# Mutating a minibinder against an Hfq-related protein

The target was an Hfq-related domain-containing protein from Nostocales.

Target sequence: MATSEFDITLPSIRLVQKWIKEKATVEFKLMTGDLIIGKVFWQDHTCISVIDANNEQFTIWKQAIAYSKPQTEVVTERSLVPMEEGKAKMANIDS

Starting binder sequence: SPDVVKGFSEAEKAELKKELKEDFAANEEILSEFKAAGMSDFAIRGVQSQIRLIQEYIDAIEAS

Structure prediction before any mutation:
């Protein structure tokens, strides 16, 4: 039986979950050459859902991502640890 | 599958469980915000699916 298991213990999955928890802004460079910059809201085994600064939602197939790079500007303090929780205004998510 | 946690040491399970509980709380907050903002059913079901999966892994750790 071929199964496409979503193993949330994998380091790459843990990383994306960390981005979701921290409300991080992340750059996603696609194999097409396109650049999508936004916050990750959820993921599954094949996709990552991202909302950009214009409140546009993208469902990105993980296989289409060449690399991803979190932006450090989301951290308002000089810290080597992830920002814990800021009640910063969430981007308005209306589509 | 959640069964992968059975191979973890007790220290690894404790650390992962702590992280997963934080993930659970963060995704619950996102779900609440999505519902309040009237997000689409597709977006809401995506977050709900993640919450359910996180809980399954927590349950597997506690059962192991």
């Amino acid at each position: 039986m071929a199964t496409s298991e979503f193993d949330i213990t994998l380091p790459s999955i843990r990383l994306v979950q960390k981005w979701i928890k921290e409300k991080a802004t992340v750059e996603f460079k696609l194999m097409t050459g396109d650049l999508i910059i936004g916050k990750v809201f959820w993921q599954d085994h094949t996709c990552i859902s991202v909302i950009d600064a214009n409140n546009e939602q993208f469902t990105i197939w993980k296989q289409a991502i060449a690399y991803s790079k979190p932006q450090t500007e989301v951290v308002t303090e000089r810290s080597l640890v992830p920002m814990e929780e800021g009640k910063a205004k969430m981007a308005n998510i209306d589509s | 599958s959640p069964d992968v946690v059975k191979g973890f040491s007790e220290a690894e399970k404790a650390e992962l469980k702590k992280e997963l509980k934080e993930d659970f709380a963060a995704n619950e907050e996102i779900l609440s915000e999505f519902k309040a903002a009237g997000m689409s059913d597709f977006a809401i079901r995506g977050v709900q699916s993640q919450i359910r999966l996180i809980q399954e892994y927590i349950d597997a750790i506690e059962a192991s």

All structures and binding effects were computed with a model rather than measured.

## 1. Leu20 to Tyr and Glu22 to Gln

In the starting binder, the first incumbent, Leu20 on helix 2 packed against target Ile8, and Glu22 formed a salt bridge with target Lys21. The sequence containing both mutations was predicted to bind much more loosely. It had no reliable pose from which to read contacts. The larger, more polar tyrosine may have fitted poorly beside Ile8, but the mutations could not be judged separately.

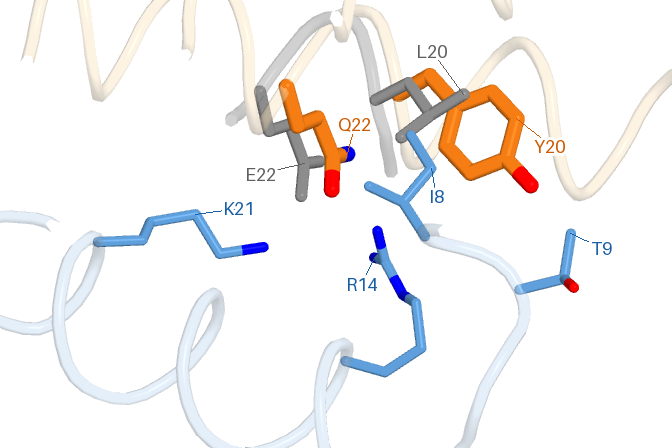
Leu20 to Tyr and Glu22 to Gln near target Ile8, Thr9, Arg14 and Lys21, with old side chains gray, new ones orange and target residues blue. Here and below, any dashes link polar atoms that lie close in one sampled model; the discussion ignores those that don't recur across predictions.

## 2. Val5 to Ala and Glu19 to Ala

Binder Val5, on helix 1, grazed target Thr9, while Glu19 on helix 2 paired with target Arg14. The predicted effect of the two alanines was far weaker binding. The model could not place this design with confidence. Losing the charge that complemented Arg14 was a plausible cause, though Val5 may also have mattered.

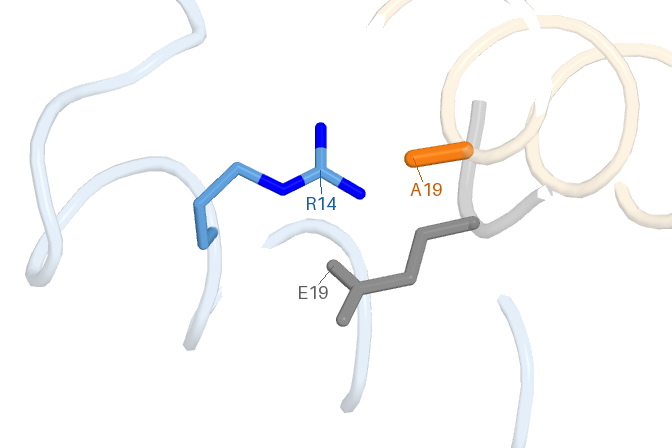
Glu19 to Ala beside target Arg14.

## 3. Ile30 to Phe

Binder Ile30, on helix 2, rested against target Phe41. With phenylalanine in its place, predicted affinity fell, and no dependable pose emerged. Two aromatic rings can pack well together, but this position may have had room only for a more compact side chain.

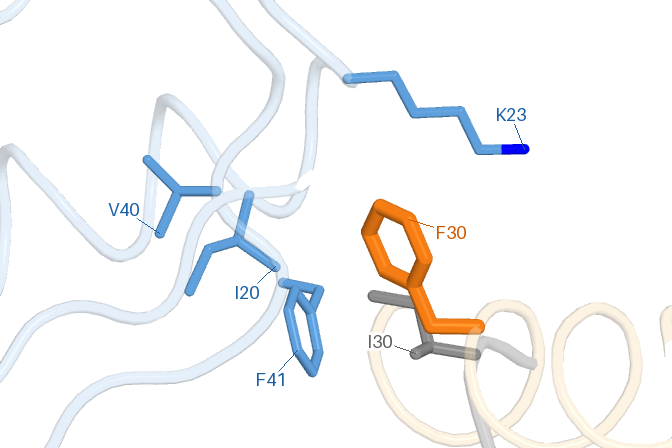
Ile30 to Phe among target Ile20, Lys23, Val40 and Phe41.

## 4. Tyr57 to Met

Binder Tyr57, on helix 3, lay against Ile8 and Thr9 in a target loop. Methionine at this position weakened the modelled binding and left the pose uncertain. Although hydrophobic, it lacks tyrosine's flat ring and hydroxyl, either of which may have helped hold the loop.

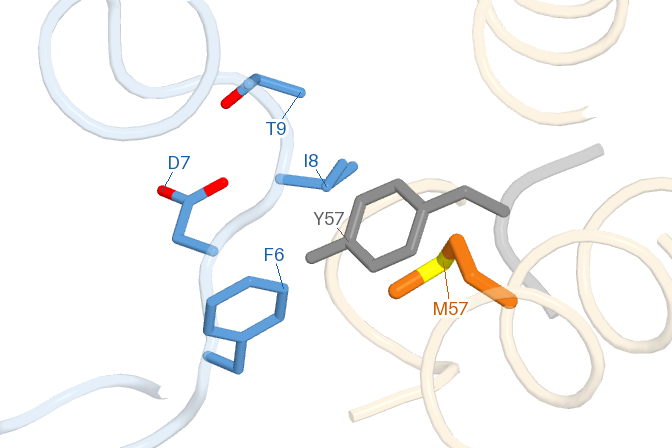
Tyr57 to Met beside target Phe6, Asp7, Ile8 and Thr9.

## 5. Phe8 to Thr and Tyr57 to Met

Phe8, in a binder loop, contacted target Thr9, which binder Tyr57 also touched along with Ile8. Predicted binding with these mutations worsened greatly, without a trustworthy pose. The drop exceeded that for Met57 alone, suggesting that the Phe8 ring made its own contribution, perhaps by covering more of Thr9 than a small threonine could.

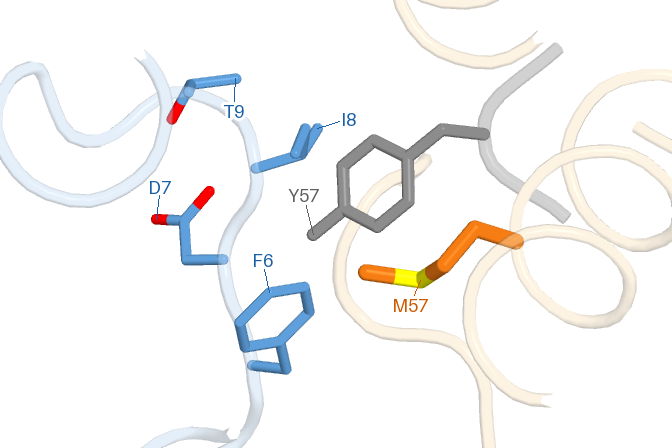
Tyr57 to Met, from the double mutant, near target Phe6, Asp7, Ile8 and Thr9.

## 6. Glu33 to Phe

Binder Glu33, on helix 2, had no lasting contact with the target. Carrying phenylalanine there, the binder was expected to attach about as firmly as before. The new ring packed against target Phe41, but the added contact brought no clear benefit, for reasons the structure did not reveal. The starting binder remained the incumbent.

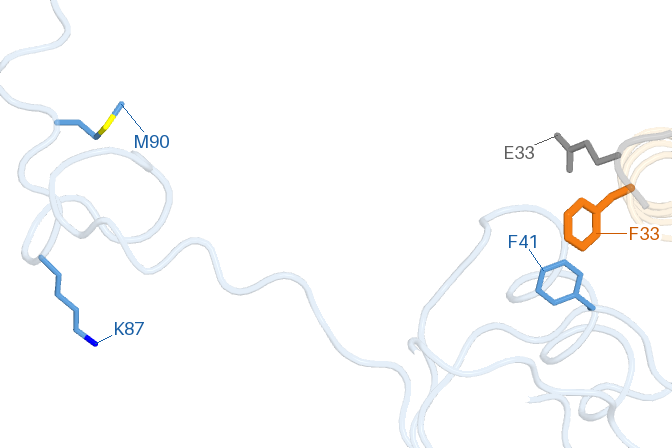
Glu33 to Phe near target Phe41, Lys87 and Met90.

## 7. Ser1 to Arg and Ala26 to Glu

Ser1, at the binder's tip, brushed target Glu5, and Ala26 on helix 2 sat against target Lys21. The sequence containing both mutations bound far more loosely in the prediction and had no well-defined pose. Each new charge might have complemented its neighbor, but glutamate may have been too large for the close fit that alanine allowed. Neither mutation was tested alone.

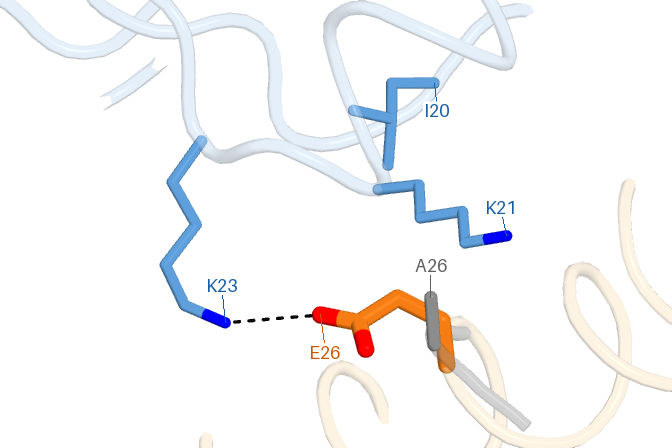
Ala26 to Glu beside target Ile20, Lys21 and Lys23.

## 8. Glu22 to Ser and Asp23 to Glu

On binder helix 2, Glu22 formed a salt bridge with target Lys21, while Asp23 formed one with Arg14 and packed against Gln17. The expected effect of the pair was stronger binding, and this design became the incumbent.

Ser22 only skimmed Lys21, whereas Glu23 kept both of the aspartate's contacts. Elsewhere, binder Glu33 gained a salt bridge with target Lys23 and binder Ala43 met target Phe41, while binder Leu20 and Val47 lost their packing on target Ile8 and Trp42, respectively. The longer acid may have let the helix settle differently while still holding Arg14, though the credit could not be divided. The bridge from position 22 appeared dispensable.

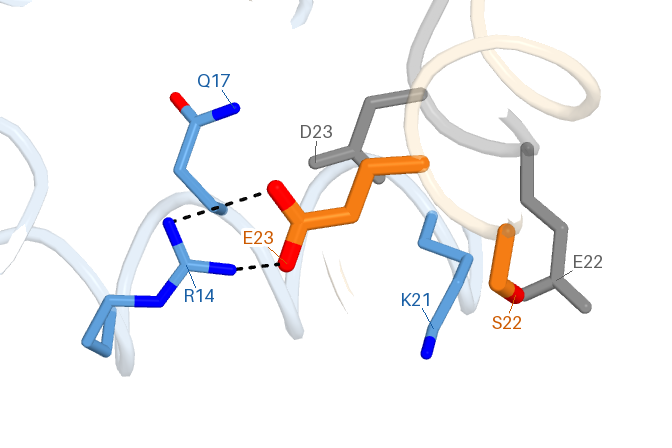
Glu22 to Ser and Asp23 to Glu facing target Arg14, Gln17 and Lys21.

## 9. Phe34 to Trp

Binder Phe34, on helix 2, packed against target Phe41. When tryptophan replaced it, computed affinity fell below the incumbent's. Trp34 touched both Phe41 and Trp42 of the target, so the contacts alone did not explain the decline. The larger ring may have crowded the surrounding packing.

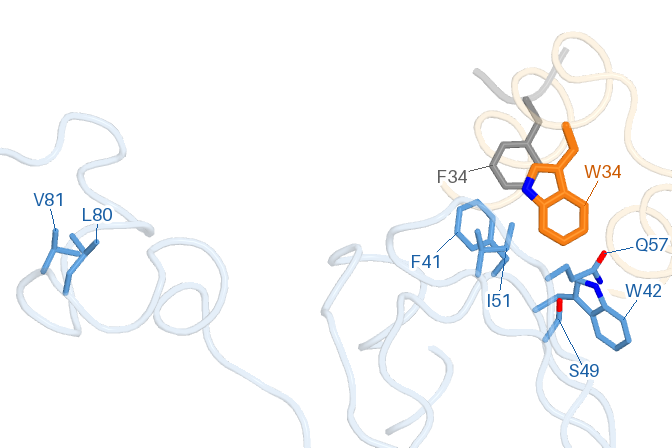
Phe34 to Trp near target Phe41, Trp42, Ser49, Ile51 and Gln57.

## 10. Ser1 to Gln and Leu53 to Arg

Binder Ser1 lightly touched target Phe6, and Leu53 on helix 3 packed against both Phe6 and Ile8. Together, the mutations weakened predicted binding.

Gln1 grazed target Asp7, and Arg53 kept Phe6 but lost Ile8. Binder Ala43 also left target Phe41, and binder Gln50 lost a hydrogen bond to target Gln17. A charged side chain on a hydrophobic patch seemed a likelier cause than the change at the tip.

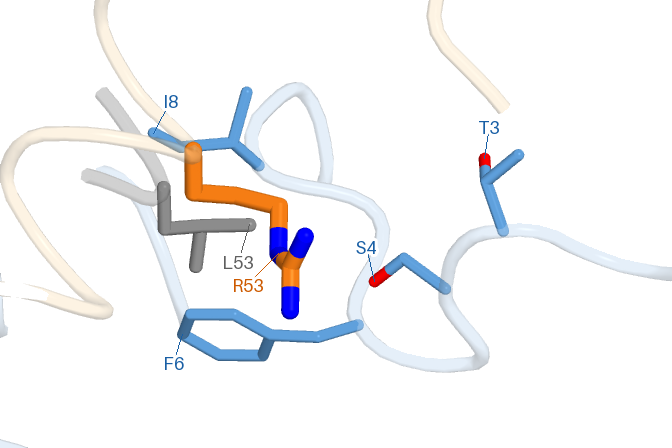
Leu53 to Arg near target Thr3, Ser4, Phe6 and Ile8.

## 11. Ala26 to Val and Phe34 to Asp

Along binder helix 2, Ala26 contacted target Lys21 and Phe34 contacted target Phe41. Modelled binding with the two mutations worsened sharply, and no convincing pose was found. Aspartate probably made a poor partner for the Phe41 ring. Valine is also bulkier than alanine and less suited to helices, so either mutation could have contributed.

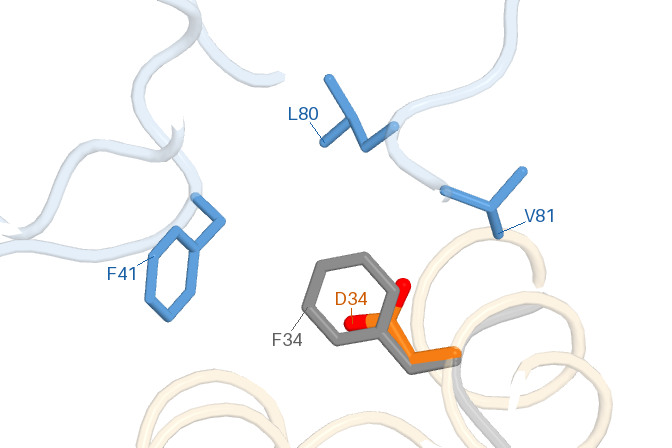
Phe34 to Asp, laid onto the incumbent's pose, near target Phe41, Leu80 and Val81.

## 12. Glu23 to Arg and Met39 to Phe

Binder Glu23 paired with target Arg14 and leaned on Gln17, while Met39, in a binder loop, made faint contact with target Ile51 and Gln57. Carrying both mutations, the binder was predicted to attach much less firmly. Its placement was unreliable. Arg23 would have faced the positive charge of Arg14, making repulsion a likely explanation, although the effect of Phe39 was not isolated.

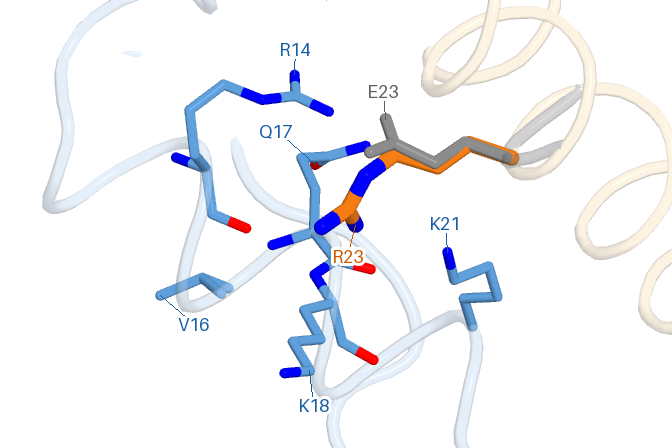
Glu23 to Arg, overlaid on the incumbent's pose, near target Arg14, Gln17, Lys18 and Lys21.

## 13. Gly46 to Gln

Binder Gly46, on helix 3, made only glancing contact with target Trp42. The sequence containing glutamine there was predicted to bind far more tightly and became the incumbent, retaining Ser22 and Glu23.

Gln46 packed against Trp42, formed a backbone hydrogen bond with it, and also hydrogen-bonded to target Ser49. It probably filled space that glycine had left empty, covering the ring while offering an amide to nearby polar groups. Replacing a flexible glycine may also have steadied the helix.

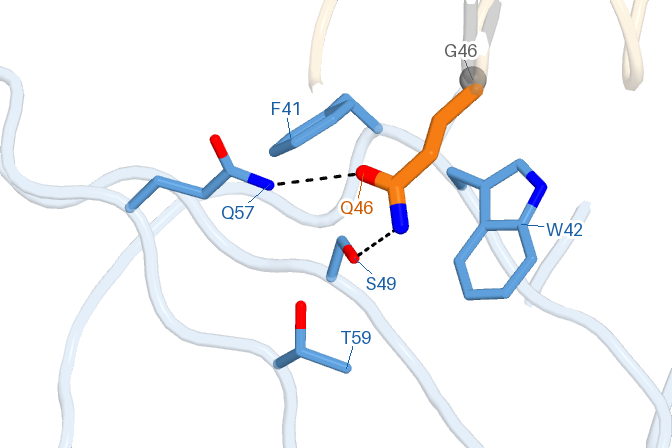
Gly46 to Gln among target Phe41, Trp42, Ser49, Gln57 and Thr59.

## 14. Val5 to His and Phe42 to Asn

Binder Val5 just reached target Thr9, and Phe42 on helix 3 had no persistent target contact in the incumbent. The computed effect of these mutations was much weaker binding, with no credible pose. The incumbent's contacts offered little explanation. Binder Phe42 had packed against target Trp42 in the starting design, however, so both hydrophobic residues may have mattered more than their contacts suggested.

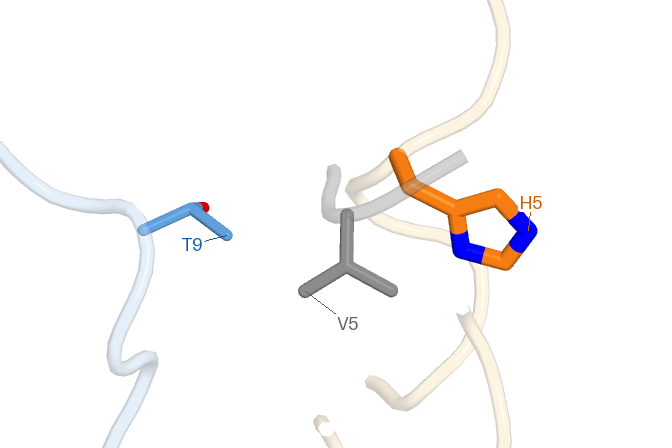
Val5 to His beside target Thr9.

## 15. Gln50 to Asn

Binder Gln50, on helix 3, lay against target Trp42. With asparagine substituted, predicted affinity held about level, and the incumbent stayed. Asn50 kept the Trp42 contact and added a hydrogen bond to the backbone of target Gln43. Such a bond replaces one with water, which may explain the lack of a net gain.

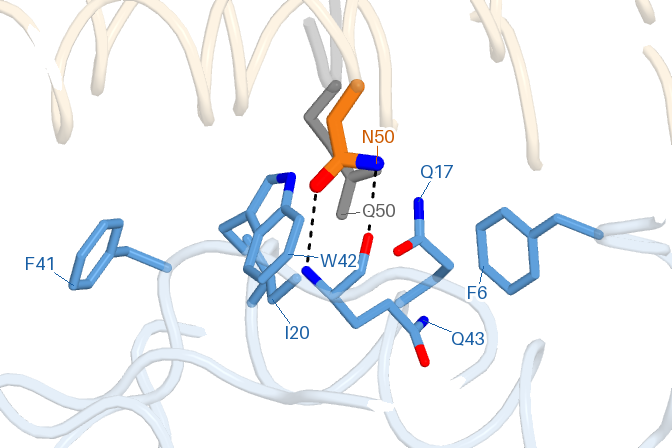
Gln50 to Asn near target Phe6, Gln17, Phe41, Trp42 and Gln43.

## 16. Gln50 to Asn and Leu53 to Ile

On binder helix 3, Gln50 touched target Trp42, and Leu53 touched target Phe6 and Ile8. The combination strengthened computed binding and became the incumbent.

Asn50 again packed against Trp42 and bonded to the Gln43 backbone, while Ile53 kept both of leucine's partners. Binder Ile30, Phe34 and Phe42 gained packing on target Phe41, Ile51 and Trp42, respectively, although Gln46 lost both its hydrogen bonds. Because Asn50 alone had changed little, the gain appeared to need Ile53, by itself or together with Asn50. Its different branching may have seated the binder more snugly.

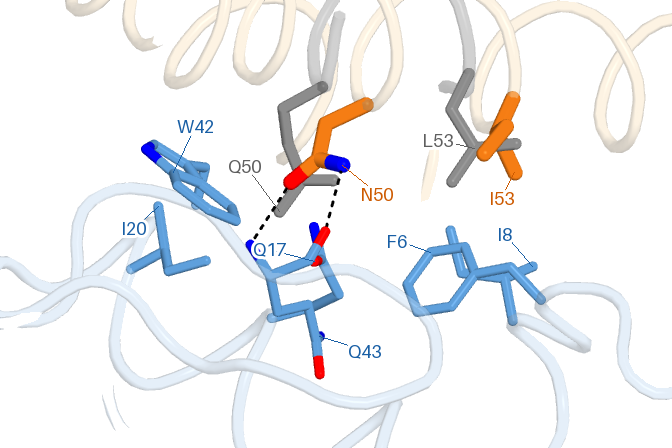
Gln50 to Asn and Leu53 to Ile near target Phe6, Ile8, Gln17, Trp42 and Gln43.

## 17. Leu16 to Thr and Ile54 to Val

Binder Leu16, on helix 2, packed against target Arg14, and Ile54 on helix 3 brushed target Ile8 and Gln17. Predicted binding with this pair worsened greatly, and the pose could not be trusted. Both mutations shortened hydrophobic side chains, possibly loosening the packing against Arg14 or within the binder itself.

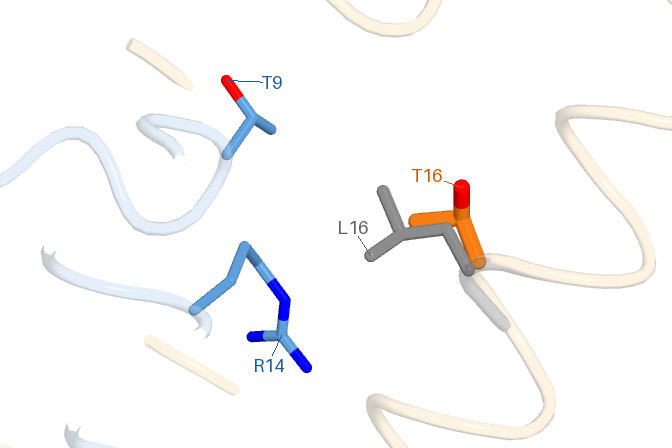
Leu16 to Thr, superimposed on the incumbent's pose, near target Thr9 and Arg14.

## What the target wanted from a binder

Design 16 was the best overall, with a confidently modelled interface and far stronger predicted binding than the start. It carried Glu22 to Ser, Asp23 to Glu, Gly46 to Gln, Gln50 to Asn and Leu53 to Ile.

Final binder sequence: SPDVVKGFSEAEKAELKKELKSEFAANEEILSEFKAAGMSDFAIRQVQSNIRIIQEYIDAIEAS

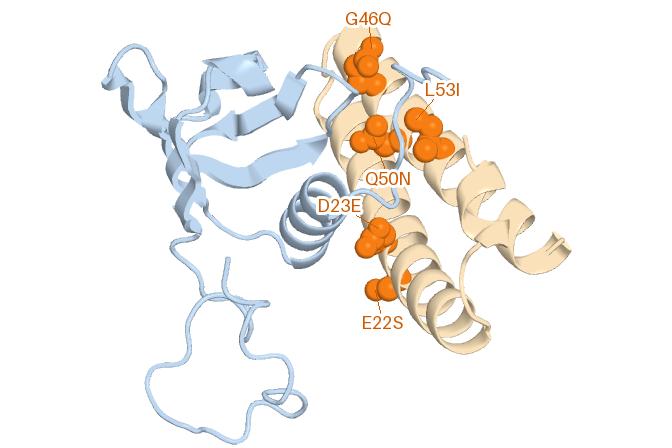
The whole final complex, with the target pale blue, the binder pale orange and the side chains that differ from the start as orange spheres.

The predictions favored acidic residues at binder positions 19 and 23 to meet target Arg14, with Leu16 packed alongside. Against target Lys21 they favored keeping the small Ala26, while position 22 needed no charge.

Around target Phe41 and Trp42, the preference was for fitted packing: binder Ile30 and Phe34 on the first ring, and Phe42, Gln46, Val47 and Asn50 on the second, with Asn50 also bonding to the target's Gln43 backbone. Glutamine in place of Gly46 gave the largest predicted gain from a single mutation. The target loop from Phe6 to Thr9 was best served by a branched hydrophobic residue at binder position 53 and aromatic rings at 8 and 57, where the final tyrosine also hydrogen-bonded to target Asp7.

The predictions argued against larger rings at binder positions 30 and 34 and against replacing Tyr57 with methionine. Less certainly, because the mutations came in pairs, they disfavored removing or reversing the charges facing Arg14, enlarging Ala26, placing charges on hydrophobic patches, and replacing hydrophobic residues with smaller or polar ones, even where these hardly touched the target.